# Reshaping a nanobody against a DUF3862 protein

The target is a DUF3862 domain-containing protein from Lacticaseibacillus pantheris, and the binder is a 125-residue nanobody.

Target sequence: MKTDRKNDITLDAYNKITTSTSYDDVNKQLGEPNSINESVFSGTTTLIAVYMNKDMTQFATITFTNNAVSSKTETNLK

Starting design: QVQLVESGGGSVQAGGSLRLSCAASGTTSGIVALGWFRQAPGKEREGVAALLVALGSTYYADSVKGRFTVSLDNAKNTVYLQMNSLKPEDTALYYCAAIQRSAYDPLGRRAKIYWGQGTQVTVSA

All structures and outcomes here are computed predictions that no experiment has checked. Numbering runs sequentially along each chain, not by an antibody scheme.

In the starting design, the binder's CDR2 loop lies across target strands: L52 against target V50, M52 and F59, L55 against target I48, and Y59 against target N34, S35, V50 and M52. Framework residue F37 meets target M56 and T57. In CDR3, R110 forms a salt bridge with target E74, rests against N76 and hydrogen-bonds to the L77 backbone.

Each step makes replacements in the binder, starting from the best design so far, and is judged against that design.

## Step 1: A to P at position 103, L to Y at 107, G to S at 108

Problem: Would these replacements be a gain or a loss for binding?

Solution: Neither is predicted, so the starting design stays. None of these CDR3 positions holds a steady target contact, before or after. The salt bridge to target E74 passes from binder R110, which also loses its other contacts, to R109, perhaps an even trade.

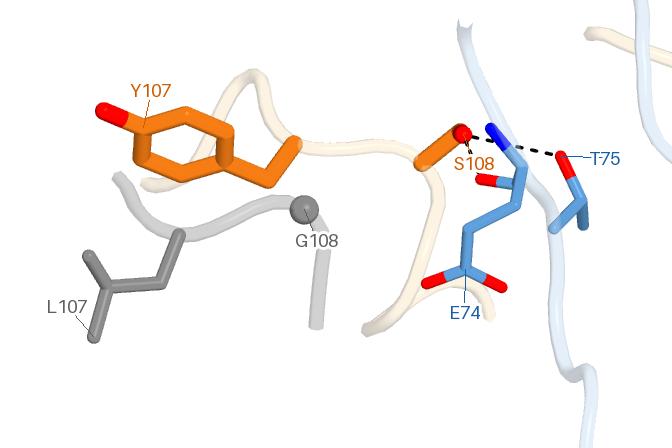
G to S at 108 and L to Y at 107, overlaid near target E74 and T75, with old side chains gray, new ones orange and target residues blue. Each close-up shows one of several predicted models, with close polar atoms joined by dashes; the text goes by what most predictions agree on, which may be fewer bonds.

## Step 2: L to N at position 55, Y to S at 59

Problem: What does this pair do to target engagement?

Solution: Predicted engagement is far weaker, and no reliable pose emerges. Serine is probably too small to replace tyrosine's broad packing and hydrogen bond to target S35, while polar asparagine may suit target I48 poorly.

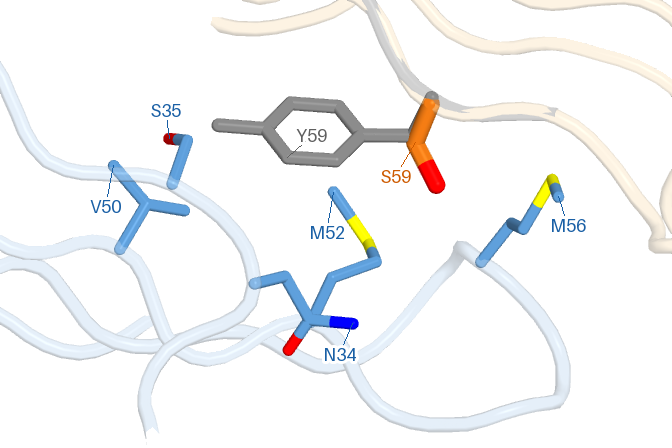
Y to S at 59, overlaid on the earlier pose by target S35, V50 and M52.

## Step 3: A to M at position 33, I to L at 99

Problem: Do these replacements reduce affinity?

Solution: No, they raise predicted affinity, and both carry forward. Binder L99 keeps isoleucine's contact with target T57, while M33 only grazes target M56 and F59, where alanine lay against F59. Elsewhere, binder R109 gains a backbone hydrogen bond with target N76. That may outweigh the loss of R101's bond to target E74 and I113's packing against target T57.

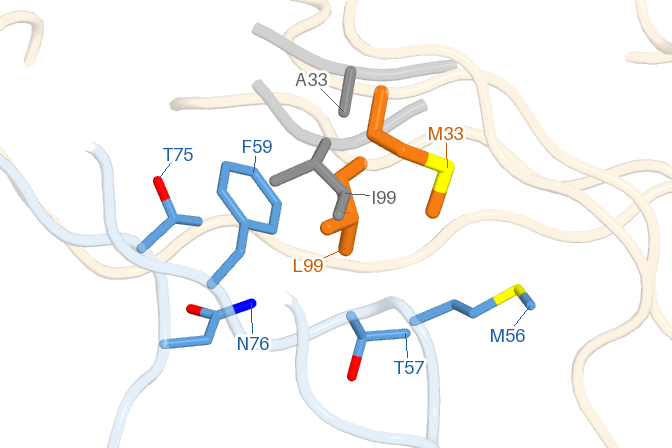
A to M at 33 and I to L at 99, near target M56, T57 and F59.

## Step 4: R to H at position 109, A to L at 111

Problem: What's the verdict on this pair?

Solution: Unfavourable, with far weaker predicted binding. Both original residues hydrogen-bond to target N76 through their backbones. The replacements may disturb that arrangement, but the variant's pose is too uncertain to tell.

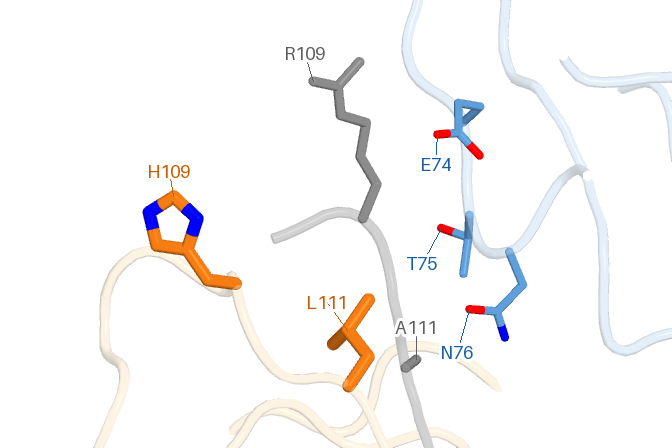
R to H at 109 and A to L at 111, overlaid on the earlier pose by target E74 to N76.

## Step 5: L to I at position 52, R to D at 109

Problem: Would this variant bind more weakly or more strongly?

Solution: More weakly, the model predicts. Binder I52 keeps leucine's partners, but D109 loses arginine's contacts with target E74 and N76. Repulsion between aspartate and glutamate is a plausible cause.

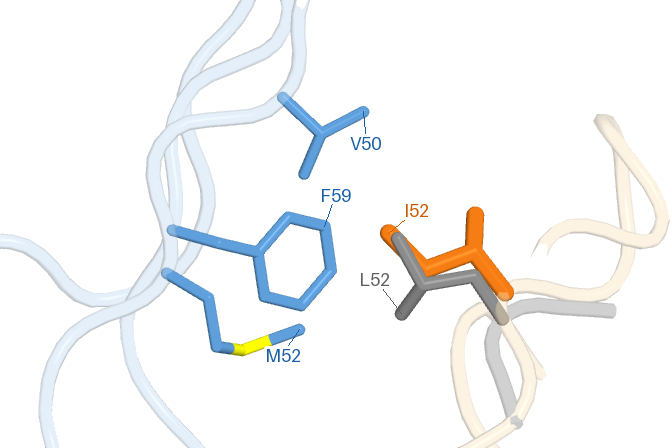
L to I at 52, beside target V50, M52 and F59.

## Step 6: R to P at position 109, R to F at 110

Problem: Does this pair damage binding?

Solution: It does; modelled binding suffers greatly. The pose shifts, and both positions let go of target E74 and N76, with binder F110 merely brushing target T63 and S71. Proline has no backbone NH and phenylalanine cannot form a salt bridge, which may explain the loss.

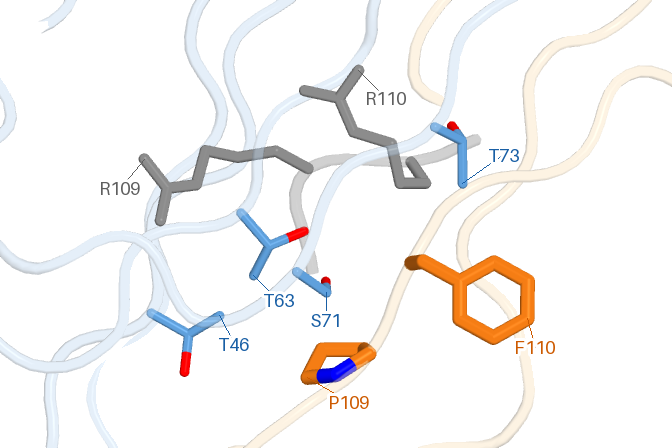
R to P at 109 and R to F at 110, overlaid near target T63 and S71.

## Step 7: G to S at position 108, R to H at 109, A to L at 111

Problem: Is this combination a gain or a loss?

Solution: A large predicted loss. As in step 4, the binder cannot be placed reliably. Adding serine at 108, previously without a steady contact, does not rescue that pair.

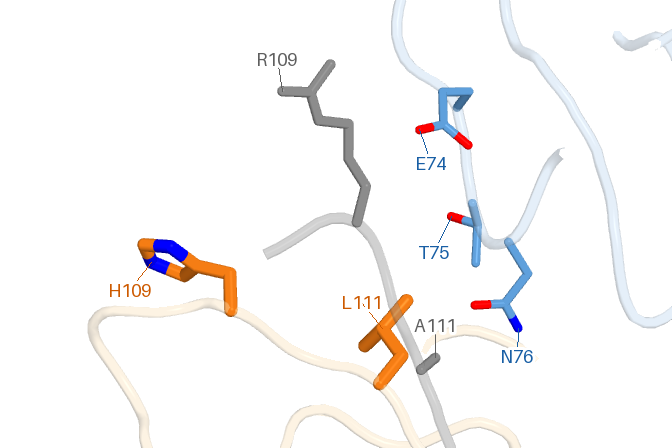
R to H at 109 and A to L at 111, overlaid on the earlier pose near target E74 to N76.

## Step 8: A to P at position 103, R to H at 109, A to L at 111

Problem: How does target engagement respond?

Solution: It is expected to be much weaker. Binder position 103 stays out of contact. L111 reaches target T75, but both it and H109 lack the earlier backbone bonds to target N76, suggesting that packing cannot substitute for them.

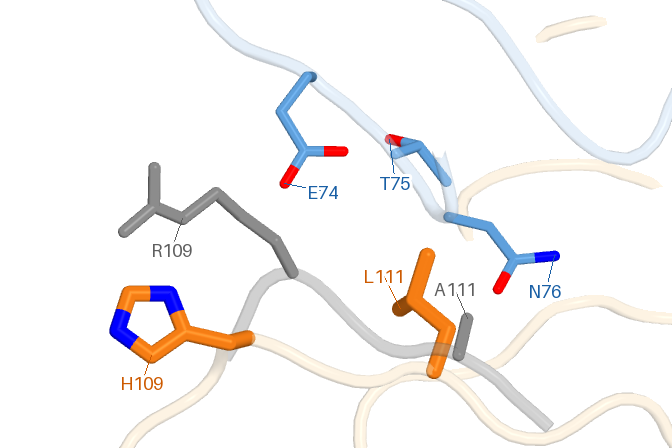
R to H at 109 and A to L at 111, with target E74 to N76.

## Step 9: L to I at position 55, Y to L at 59, R to H at 101

Problem: Do these replacements lower affinity?

Solution: Yes, predicted affinity falls sharply. Binder L59 still covers tyrosine's patch but has no hydroxyl, and the bond to target S35 disappears. H101 loses arginine's bond to target T75, and I55 only skims target I48. Any of these could contribute.

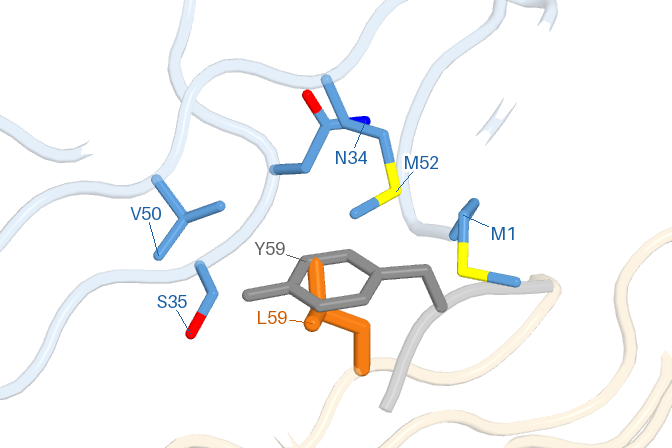
Y to L at 59, among target N34, S35, V50 and M52.

## Step 10: R to L at position 109, I to L at 113

Problem: What's the verdict on these leucines?

Solution: Unfavourable, with weaker computed binding. Binder L113 sits more closely against target T57, but L109 gives up close packing on target E74 and the backbone bond with N76, which apparently matter more.

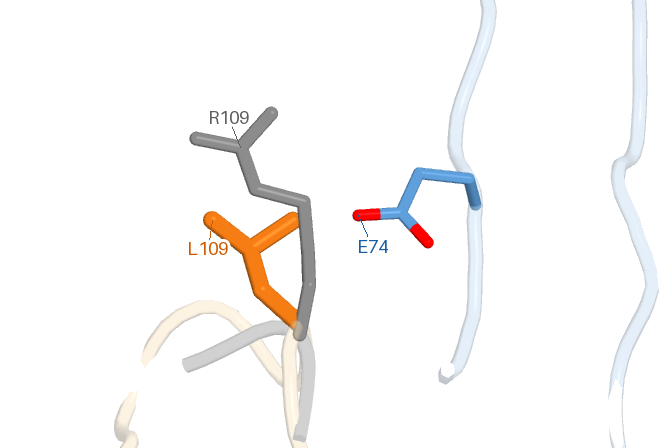
R to L at 109, beside target E74.

## Step 11: L to Q at position 52, S to T at 57

Problem: Would binding be weaker or stronger than in the best design so far?

Solution: Far weaker, by prediction. Binder T57 fits closer to target S35, but Q52 loses leucine's snug contact with target V50, M52 and F59. A polar amide probably suits this hydrophobic patch badly.

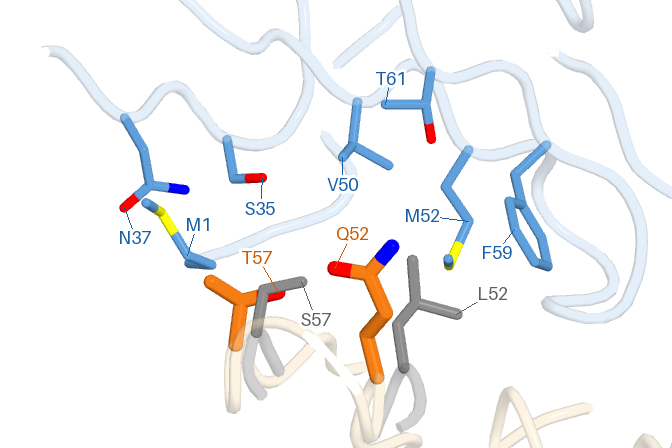
L to Q at 52 and S to T at 57, near target S35, V50, M52 and F59.

## Step 12: V to I at position 32, R to N at 109, A to H at 111

Problem: Does this combination harm binding?

Solution: It does; predicted binding suffers badly. Binder position 32 stays in marginal contact. N109 hydrogen-bonds to target E74 and H111 leans on target T75, yet both backbone bonds to target N76 vanish, a likely cost.

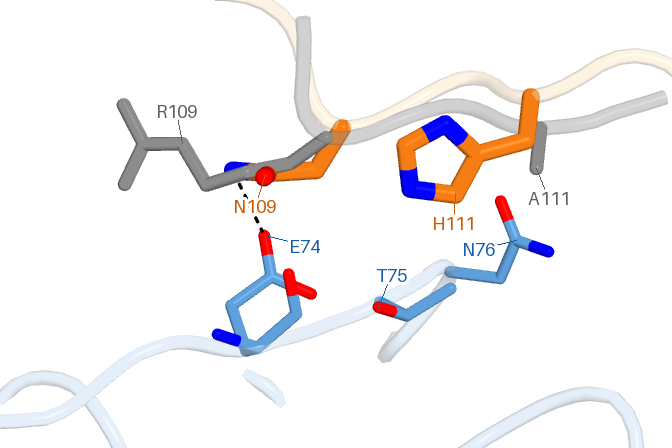
R to N at 109 and A to H at 111, with target E74 to N76.

## Step 13: A to S at position 54, Y to S at 104, A to L at 111

Problem: Would these replacements bring a gain or a loss?

Solution: A predicted gain, and all three carry forward. Binder L111 adds packing against target T75 while keeping the backbone bond to N76, unlike in step 8. Binder V32 and I113 also settle onto target F59 and T57, respectively. Positions 54 and 104 remain without steady contacts, though the serines may help indirectly.

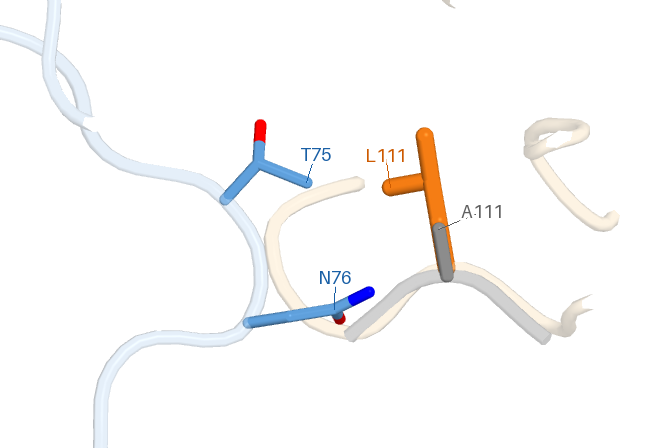
A to L at 111, beside target T75 and N76.

## Step 14: L to V at position 55, Y to L at 59, R to L at 110

Problem: What is the consequence for target engagement?

Solution: Much weaker engagement is predicted. Binder L110 loses all of arginine's contacts, including the salt bridge to target E74. L59 again lacks the bond to target S35, and V55 trades target I48 for T61. Hydrophobic side chains seem poor substitutes for those polar links.

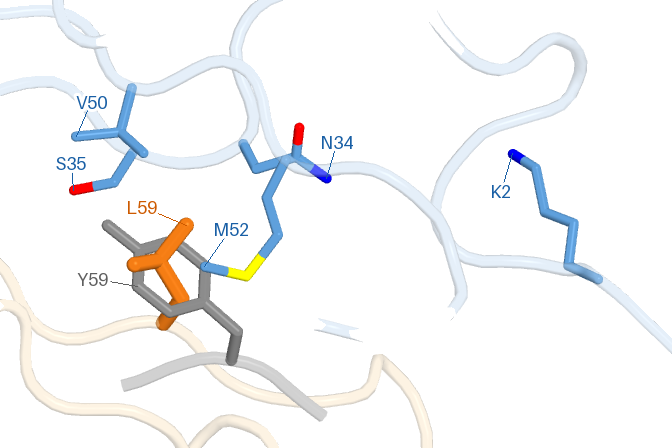
Y to L at 59, near target N34, S35, V50 and M52.

## Step 15: L to P at position 55, S to K at 57, T to S at 58

Problem: Do these replacements reduce affinity?

Solution: Yes, modelled affinity drops steeply. Binder K57 forms a salt bridge with target D4, but the pose shifts: P55 leaves target I48, and L52 leaves target V50 and F59. Position 58 stays out of contact. The new charge pair apparently cannot repay the lost hydrophobic packing.

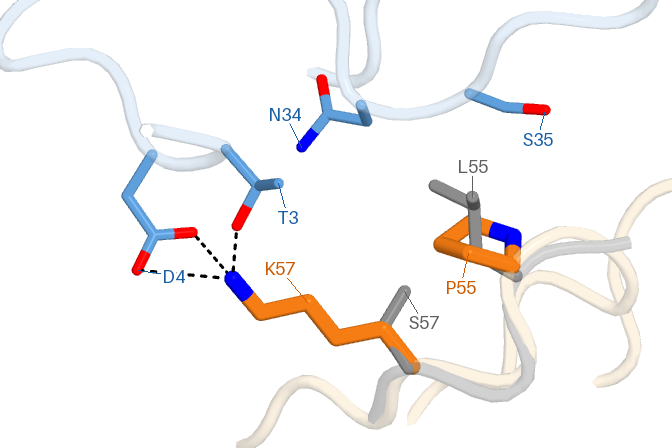
L to P at 55 and S to K at 57, overlaid near target D4 and N34.

## Step 16: G to S at position 108, R to H at 109, K to P at 112

Problem: What's the verdict on this combination?

Solution: Favourable: predicted binding improves, and all three carry forward. Binder H109 keeps arginine's contacts with target E74 and N76 and adds a hydrogen bond to the E74 backbone. Positions 108 and 112 make no steady contact either way. S108, H109 and L111 fare poorly together in step 7, so P112, perhaps by stiffening the loop, or the serines from step 13 may make the difference.

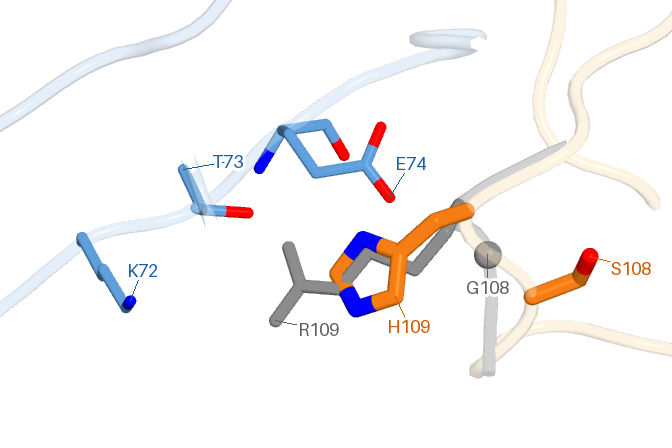
G to S at 108 and R to H at 109, by target K72 to E74.

## Step 17: V to L at position 32, L to T at 52

Problem: Would this variant bind more weakly or more strongly?

Solution: Far more weakly, in the model. The pose shifts and both positions leave target F59, with binder L32 landing on target S35 to N37 and T52 on target N34 and S35. Threonine may be too small and polar for the hydrophobic patch, or leucine too bulky at 32.

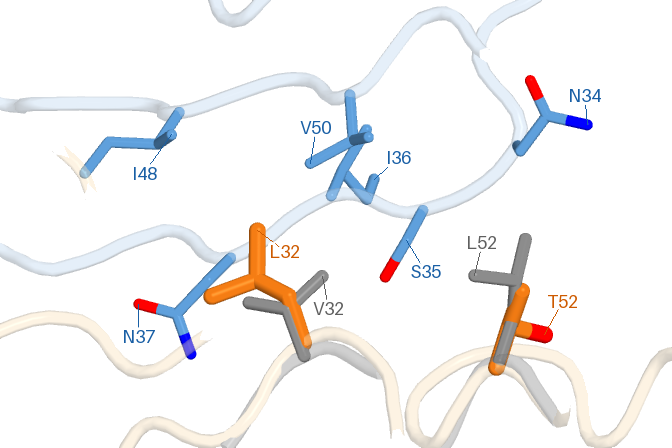
V to L at 32 and L to T at 52, overlaid near target N34 to N37.

## The final design and what this target wants

The best design overall comes from step 16 and combines the replacements of steps 3, 13 and 16. It is predicted to bind far better than the start, with a confidently modelled interface.

Final design: QVQLVESGGGSVQAGGSLRLSCAASGTTSGIVMLGWFRQAPGKEREGVAALLVSLGSTYYADSVKGRFTVSLDNAKNTVYLQMNSLKPEDTALYYCAALQRSASDPLSHRLPIYWGQGTQVTVSA

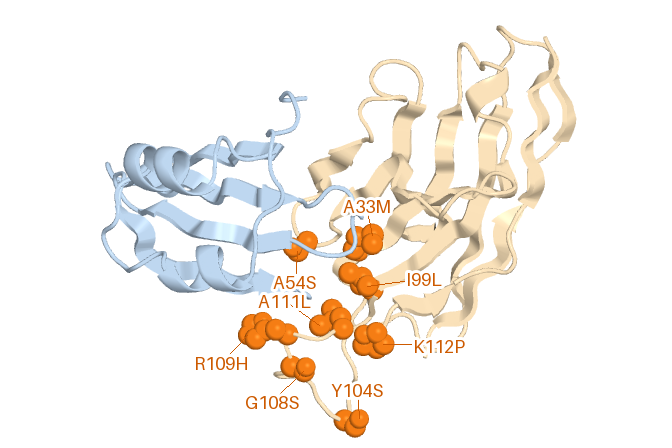
The final complex, with the target pale blue, the binder pale orange and the changed side chains as orange spheres.

In CDR2, the predictions favour leucines at 52 and 55 for the target's hydrophobic I48, V50, M52 and F59, and tyrosine at 59 to combine packing with a hydrogen bond to target S35. Nonpolar binder residues V32, M33, F37, A50, L99 and I113 cover target M56, T57 and F59.

In CDR3, they favour arginine at 110 for target E74, and backbone bonds from 109 and 111 to target N76. Histidine at 109 and leucine at 111 add contacts, but appear in improved designs only where those bonds survive.

The predictions argue against polar side chains at binder position 52, against giving up Y59 or R110, and against new contacts that cost the bonds to target N76. Because every step combines replacements, these preferences for single positions remain inferences.